Client: How does a nanobody grip a surface where lysines and an arginine surround a patch of aromatic and aliphatic side chains? The target is the signal recognition particle 19 kDa protein from unclassified Candidatus Bathyarchaeota.

Target sequence: MMLASNSKSIMPTNRGRIMHKKDKIILWPIYFDAAKTRGQGRRVPKTLAVPSPRIDELKEAVERLGLKYEMLLEASYPKTPWLKTGALLIDRNEKKNDLVKKVAKQLLKLREKFSSK

Starting nanobody: QVQLVESGGGLVQAGGSLRLSCAASGFTSSILFPAWYRQAPGKEREWVAAIEVLFDDIKYADSVKGRFTISRDNAKNTVYLQMNSLKPEDTAVYYCYVISNGEYWGQGTQVTVSA

The predicted pose of the binder on its target:
Amino acid sequence: MMLASNSKSIMPTNRGRIMHKKDKIILWPIYFDAAKTRGQGRRVPKTLAVPSPRIDELKEAVERLGLKYEMLLEASYPKTPWLKTGALLIDRNEKKNDLVKKVAKQLLKLREKFSSK
Amino acid sequence: QVQLVESGGGLVQAGGSLRLSCAASGFTSSILFPAWYRQAPGKEREWVAAIEVLFDDIKYADSVKGRFTISRDNAKNTVYLQMNSLKPEDTAVYYCYVISNGEYWGQGTQVTVSA
């Protein structure tokens, strides 16, 4: 991001603000729900999903990945406005598909850690 | 000061078209989840259309599929709802909704479709 540490004497036009295009992304628990179809809102393959994910689990997954986040505790996914599942606003530092898959894998790890042996 | 300003509502005959606009200003963060809702007299507010920006995916309520089109212009921070083949059942106050650094609602614009 910083201008002066670069051996080039110009500031790239796409530095910083472009790399953080839009600054944040929103993640809904339904994106990771193994019990939902993609049409209903799931955004990862079922093999990377968990049944009935909760906002607190999503928060823990994001924390373990070291990502900055804010919670919208009363937010509802548009197709199910009566369900106040909440959502996370995540500071974007990488490609969306890579980030979403990292979160999904971390969520799987959390569910495996707490399951019976 | 964050503002959502809706326009384009009005009175139209059945079969007609209207285009709603929602101009967003004062946002310091990107618009992540633009959507339209509507509320008819005596009914609960219902979702109409949304853009899931992360996946470039657009969703519609079944009652409007094929007739309505949501779109956006990122350069203008504006969300649109093109409404075609309007029916009296589409009569409602239409609300713009966005998620950015929080949830935001517009004041609503009246759409009235006469038989």
């Amino acid at each position: 991001m910083m201008l002066a540490s670069n051996s080039k004497s110009i500031m790239p036009t796409n530095r910083g603000r472009i790399m953080h295009k839009k600054d944040k992304i929103i993640l809904w628990p339904i994106y990771f729900d193994a019990a939902k179809t993609r049409g209903q809102g799931r955004r990862v393959p079922k093999t990377l999903a968990v049944p009935s994910p909760r906002i607190d689990e999503l928060k823990e997954a994001v924390e373990r990945l070291g990502l900055k986040y804010e919670m919208l505790l009363e937010a509802s996914y548009p197709k199910t406005p009566w369900l106040k599942t909440g959502a996370l606003l995540i500071d974007r530092n990488e490609k969306k598909n890579d980030l979403v898959k990292k979160v999904a894998k971390q969520l799987l790890k959390l569910r495996e850690k707490f399951s019976s042996k | 000061q964050v503002q959502l300003v809706e326009s384009g509502g009005g009175l139209v005959q059945a079969g007609g078209s209207l285009r709603l606009s929602c101009a967003a200003s004062g946002f310091t963060s990107s618009i992540l989840f633009p959507a339209w809702y509507r509320q008819a007299p005596g009914k609960e507010r219902e979702w109409v259309a949304a853009i899931e920006v992360l996946f470039d995916d657009i969703k519609y309520a079944d009652s409007v599929k094929g007739r309505f089109t949501i779109s956006r212009d990122n350069a203008k921070n504006t969300v649109y709802l093109q409404m075609n083949s309007l029916k009296p059942e589409d009569t409602a106050v239409y609300y713009c909704y966005v998620i950015s650094n929080g949830e935001y609602w517009g004041q609503g614009t009246q759409v009235t479709v006469s038989a």

Consultant: It must cover nonpolar groups while accommodating charged neighbors. Every structure and outcome here comes from prediction, not measurement, and real binding may differ. Numbering runs sequentially along each chain, without an antibody scheme.

Client: Taking each mutant against the current lead, what does L54→Q in CDR2 do?

Consultant: It gives a predicted gain and becomes the current lead. Leucine lies against target I25 and K96. Glutamine keeps those contacts, reaches I26, and hydrogen-bonds to target Y31 and the I26 backbone. An amide probably suits this partly polar spot.

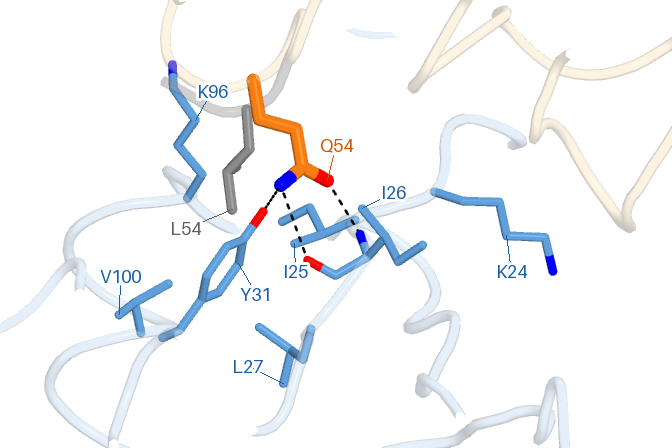
L54→Q near target I25, I26, Y31 and K96, with the old side chain gray, the new one orange and target residues blue. In every panel, a dashed line is a polar contact in that particular model; only those that persist from model to model count as bonds in the text.

Client: What about S29→R in CDR1 with F55→L in CDR2?

Consultant: Predicted affinity is lower. Arginine gives up serine's hydrogen bond to the target K22 backbone and brings positive charge near target K24. Leucine meets the same target residues as phenylalanine: Y31, R43 and K96. Repulsion is plausible, but either replacement could be responsible.

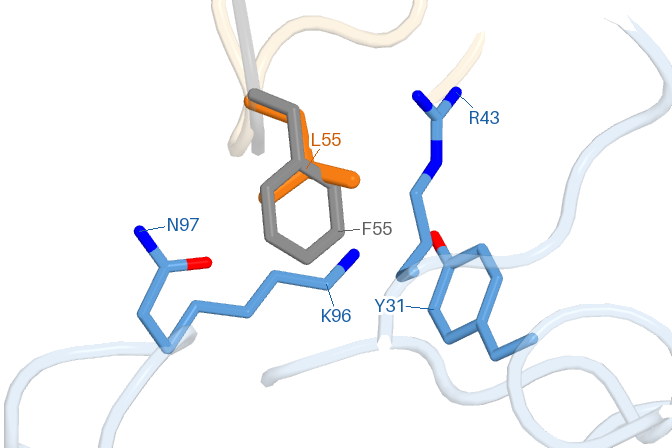
F55→L beside target Y31, R43 and K96, with the old binder laid onto the new pose.

Client: And E103→K in CDR3?

Consultant: That is a predicted loss. Lysine keeps the contact with target A75 and adds a hydrogen bond to the target L73 backbone, while binder K59 leaves target Y77. These contacts explain little; the charge reversal may be unwelcome against so basic a target.

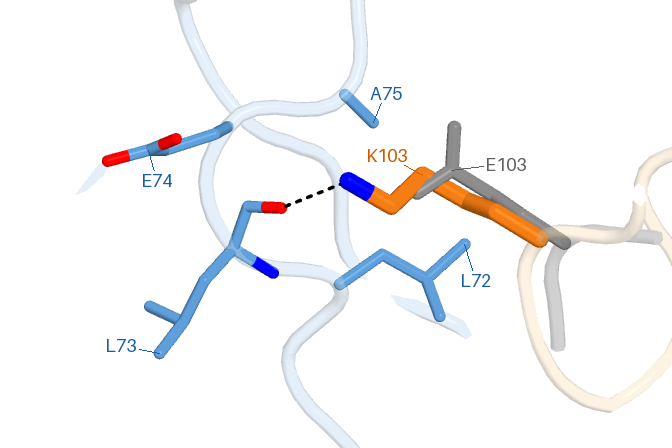
E103→K beside target L72, L73 and A75.

Client: How does D57→Q in CDR2 fare?

Consultant: Predicted affinity is essentially unchanged, so the current lead stays. Aspartate forms a salt bridge with target R43, which glutamine only grazes. That bridge appears dispensable here.

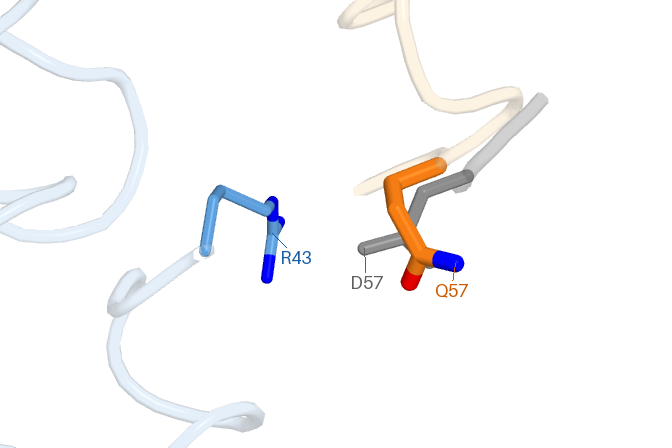
D57→Q beside target R43.

Client: And E52→S, in the same loop?

Consultant: The predicted loss is large. Glutamate rests against target Y31 and Y77, hydrogen-bonds to both and forms a salt bridge with target R43. Serine is short and uncharged, so presumably cannot span them, though the mutant has no reliable modelled placement to confirm this.

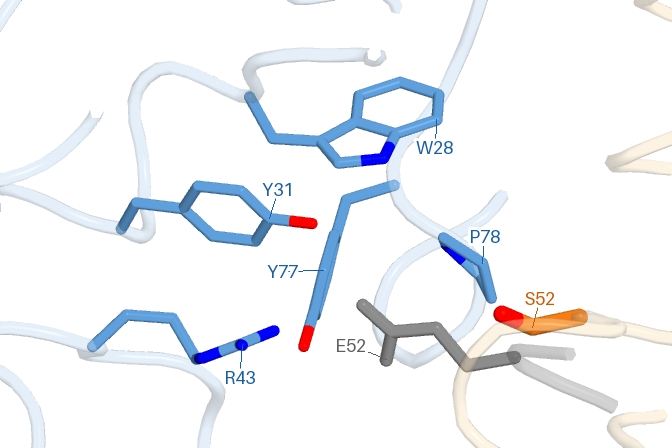
E52→S among target Y31, R43 and Y77.

Client: Suppose S29→Y comes with E103→Q?

Consultant: Predicted affinity is higher, and both enter the current lead. Tyrosine trades serine's hydrogen bond for contact with target K22 and K24, whose long carbon chains can support a ring, and binder S30 pairs backbones with K22. Glutamine keeps target A75, adds L72 and hydrogen-bonds to the L73 backbone. The credit cannot be divided.

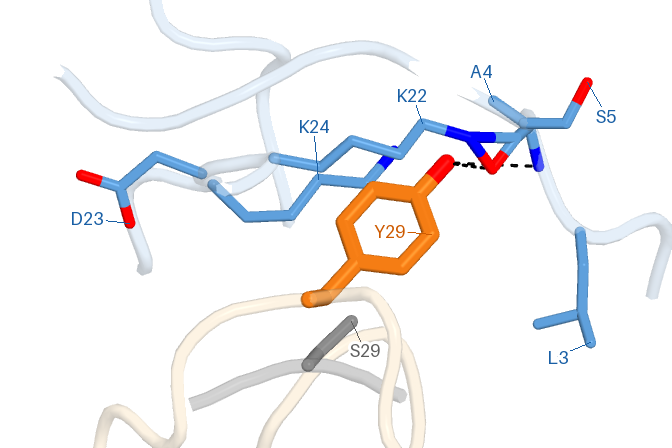
S29→Y beside target K22, D23 and K24.

Client: What happens with F33→L in CDR1?

Consultant: A predicted gain makes this the new current lead. Both side chains sit against target W28 and P78, so the contacts don't explain it. Perhaps the smaller leucine fits more comfortably.

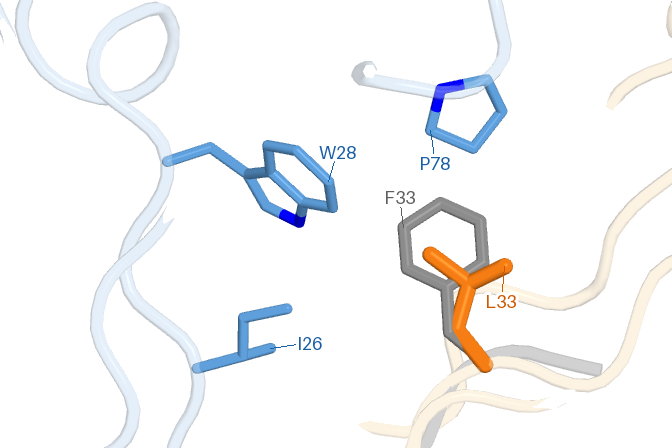
F33→L beside target W28 and P78.

Client: And E52→D together with Q54→G?

Consultant: Predicted affinity is much lower. The binder shifts, and aspartate keeps the hydrogen bond to target Y31 but loses Y77 and R43, pairing with target K96 instead. Glycine abandons glutamine's hold on target I25, I26 and Y31. Lost reach is a likely cause, at either position or both.

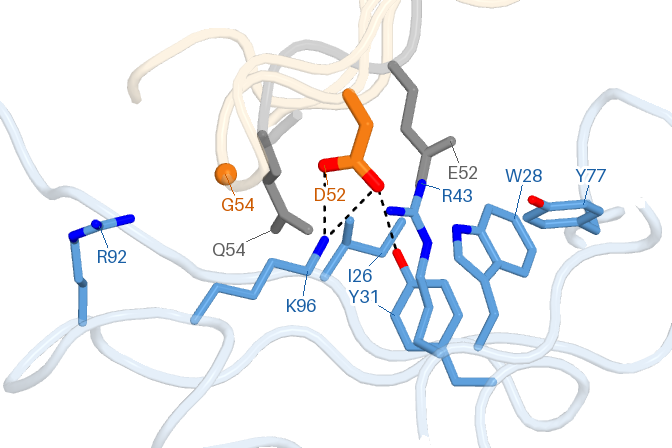
E52→D and Q54→G near target I26, Y31, R43, Y77 and K96.

Client: What does L32→Q in CDR1 do?

Consultant: There is no real predicted change, and leucine stays. Glutamine retains target I26 but lets go of K24, while binder L33 picks up I26. The position seems to tolerate a polar side chain of similar size.

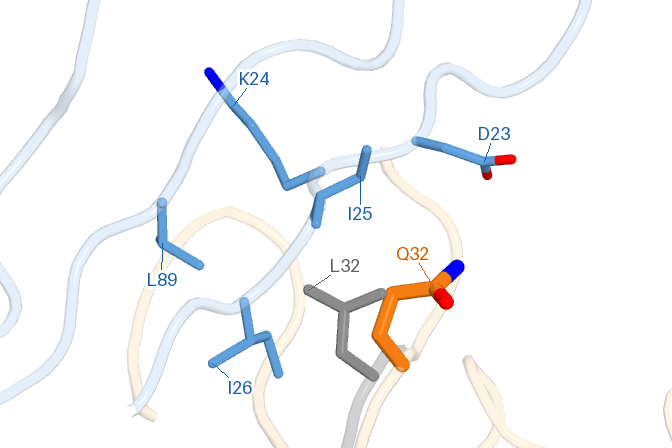
L32→Q beside target K24 and I26.

Client: And E52→V?

Consultant: It brings a large predicted loss. Valine only brushes target Y31, R43 and Y77, and can form neither glutamate's hydrogen bonds nor its salt bridge. Together with serine, this suggests a need for length and a carboxylate.

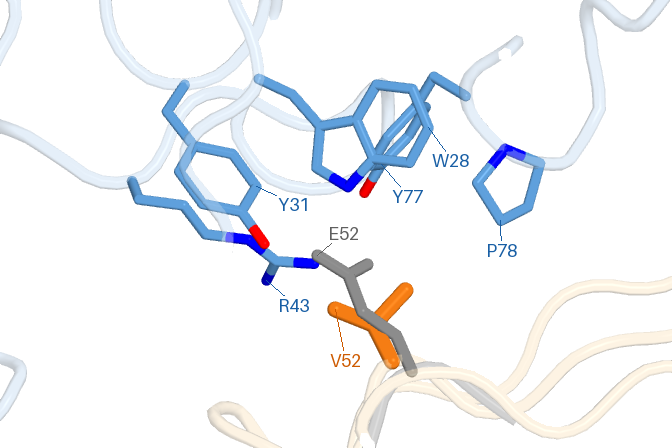
E52→V among target Y31, R43, Y77 and P78.

Client: How about S30→P and L33→Y in CDR1, plus I99→T in CDR3?

Consultant: Predicted affinity falls sharply. Proline, lacking a backbone NH and a hydroxyl, loses serine's hydrogen bonds to target K22 and D23. Threonine gives up isoleucine's contacts with target I26 and L72, though it bonds to the S76 backbone. Tyrosine adds hydrogen bonds to target W28 and Y31, but the binder shifts, and no single replacement can be blamed.

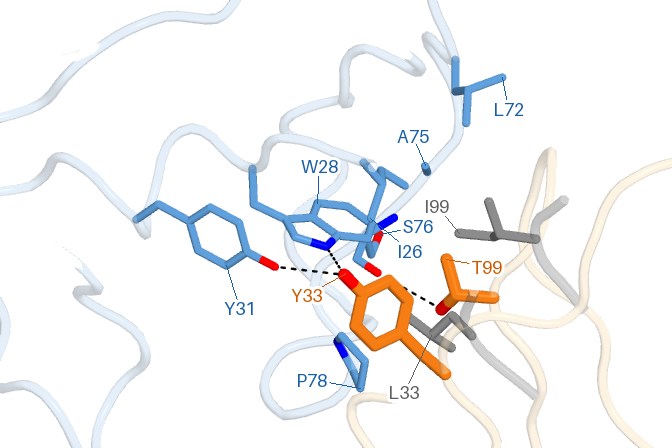
L33→Y and I99→T near target I26, W28, Y31, L72 and S76.

Client: And K59→R in CDR2 with G102→E in CDR3?

Consultant: The pair gives a predicted loss. Lysine already sits near target R43; arginine gains a hydrogen bond to target Y77 but also crowds the charge of target K79. Glutamate, like glycine, hardly meets target L72 and L89. Either repulsion or an acid near leucines could be the cost.

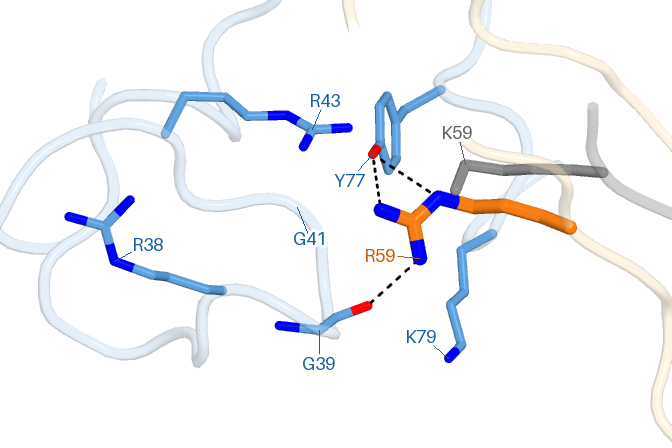
K59→R among target G39, R43, Y77 and K79.

Client: What about L32→F?

Consultant: Predicted affinity is far lower. The ring adds target I25 and L89 to leucine's contacts, but binder T28, Y29 and S30 all lose interactions with target K22. Its bulk may pry CDR1 away.

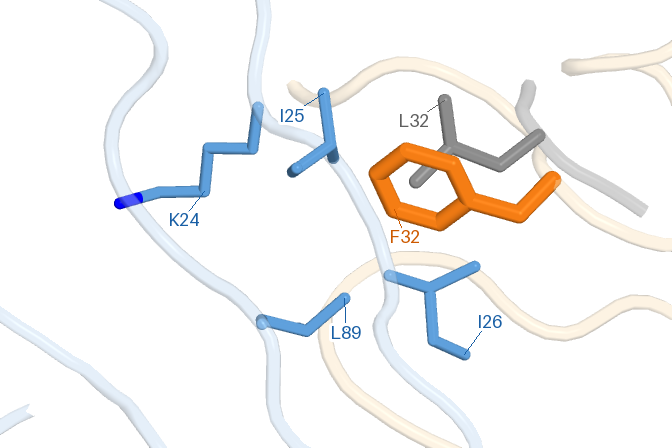
L32→F among target K24, I25, I26 and L89.

Client: And G102→P?

Consultant: This is a large predicted loss. Proline is as loosely engaged with target L72 and L89 as glycine, yet binder T28 and S30 lose backbone hydrogen bonds to target K22. Constraining CDR3 may disturb how the neighboring CDR1 sits.

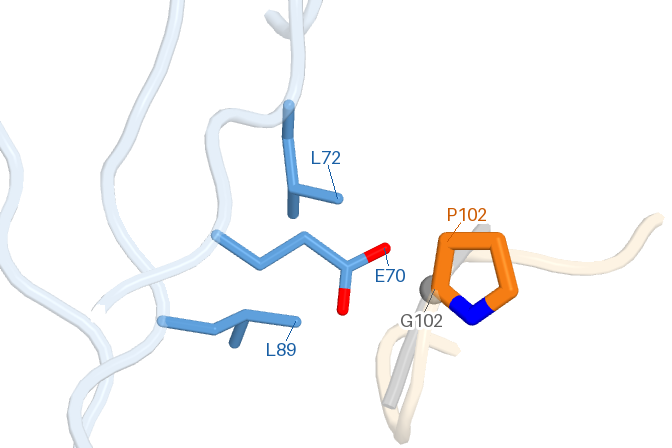
G102→P near target E70, L72 and L89.

Client: What comes of T28→E in CDR1 with F55→Y and K59→Q?

Consultant: A predicted gain, and all three join the current lead. Glutamate keeps threonine's backbone pairing with target K22. Tyrosine retains phenylalanine's contacts and hydrogen-bonds to target N97. Glutamine removes a positive charge near target R43 and bonds to target Y77 and the K79 backbone, while binder D57 gains a salt bridge to K79. Binder Q54 switches its side-chain bonds to target K96 and the K24 backbone. Better charge matching may contribute, but no replacement is isolated.

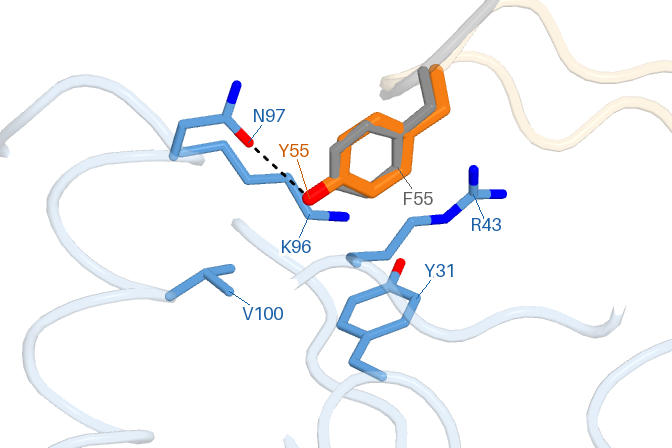
F55→Y among target Y31, R43, K96 and N97.

Client: And L33→Y on its own?

Consultant: Predicted affinity is lower. Tyrosine adds target Y77 to leucine's W28 and P78 contacts, but binder D57 loses its bridge to target K79. As with phenylalanine, a ring may be too bulky here.

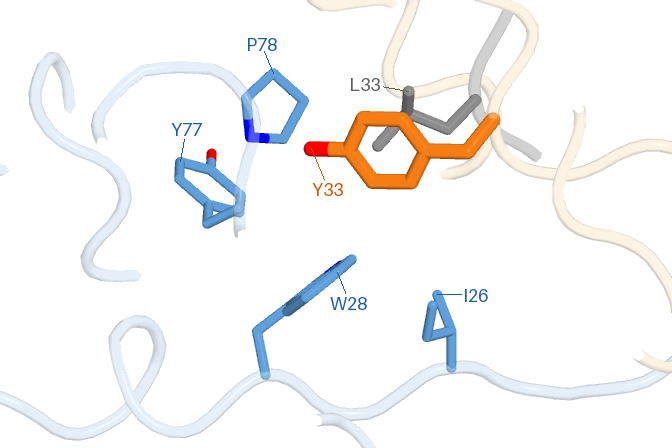
L33→Y beside target W28, Y77 and P78.

Client: What does F27→V in CDR1 do?

Consultant: Predicted affinity stays about level, so phenylalanine remains. Either residue only skims target K21, and a new hydrogen bond from binder N77 to that lysine brings no evident benefit.

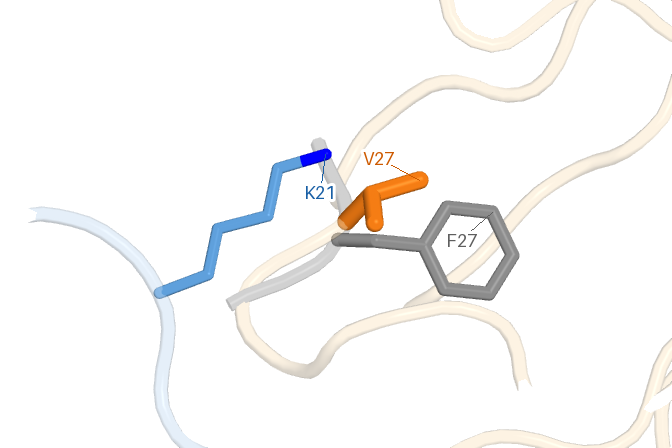
F27→V near target K21.

Client: Which design comes out best overall?

Consultant: The current lead, carrying T28→E, S29→Y, F33→L, L54→Q, F55→Y, K59→Q and E103→Q. Its predicted affinity is far higher than at the start, and its interface is confidently modelled.

Final nanobody: QVQLVESGGGLVQAGGSLRLSCAASGFEYSILLPAWYRQAPGKEREWVAAIEVQYDDIQYADSVKGRFTISRDNAKNTVYLQMNSLKPEDTAVYYCYVISNGQYWGQGTQVTVSA

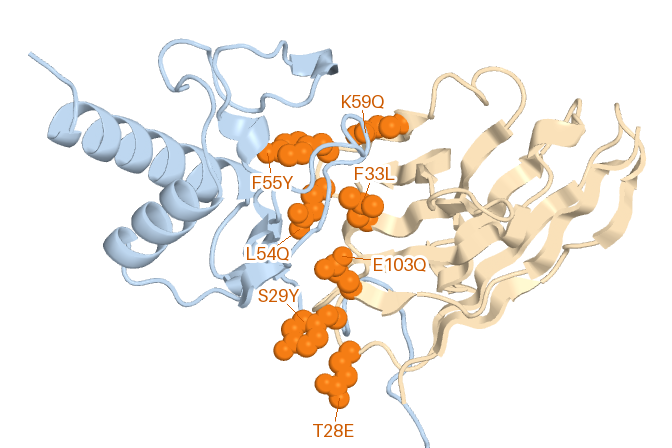
The final complex, with the target pale blue, the binder pale orange and side chains that differ from the start as orange spheres.

Client: So what does this target want from a binder?

Consultant: The predictions most clearly favor glutamate at binder position 52, linking target Y31, Y77 and R43. They favor leucine over a ring at 33, against target W28 and P78, a moderately sized side chain at 32, and glutamine over leucine at 54. Binder W47, A50 and I99 also cover the nonpolar patch, though none is tested alone, and CDR1 does best with its backbone paired to target K22. Tyrosines at binder positions 29 and 55, glutamines at 59 and 103 and glutamate at 28 are supported only in combination. The predictions argue against shortening 52, a ring at 32, proline at 102 and probably added positive charge, even when a replacement makes new contacts.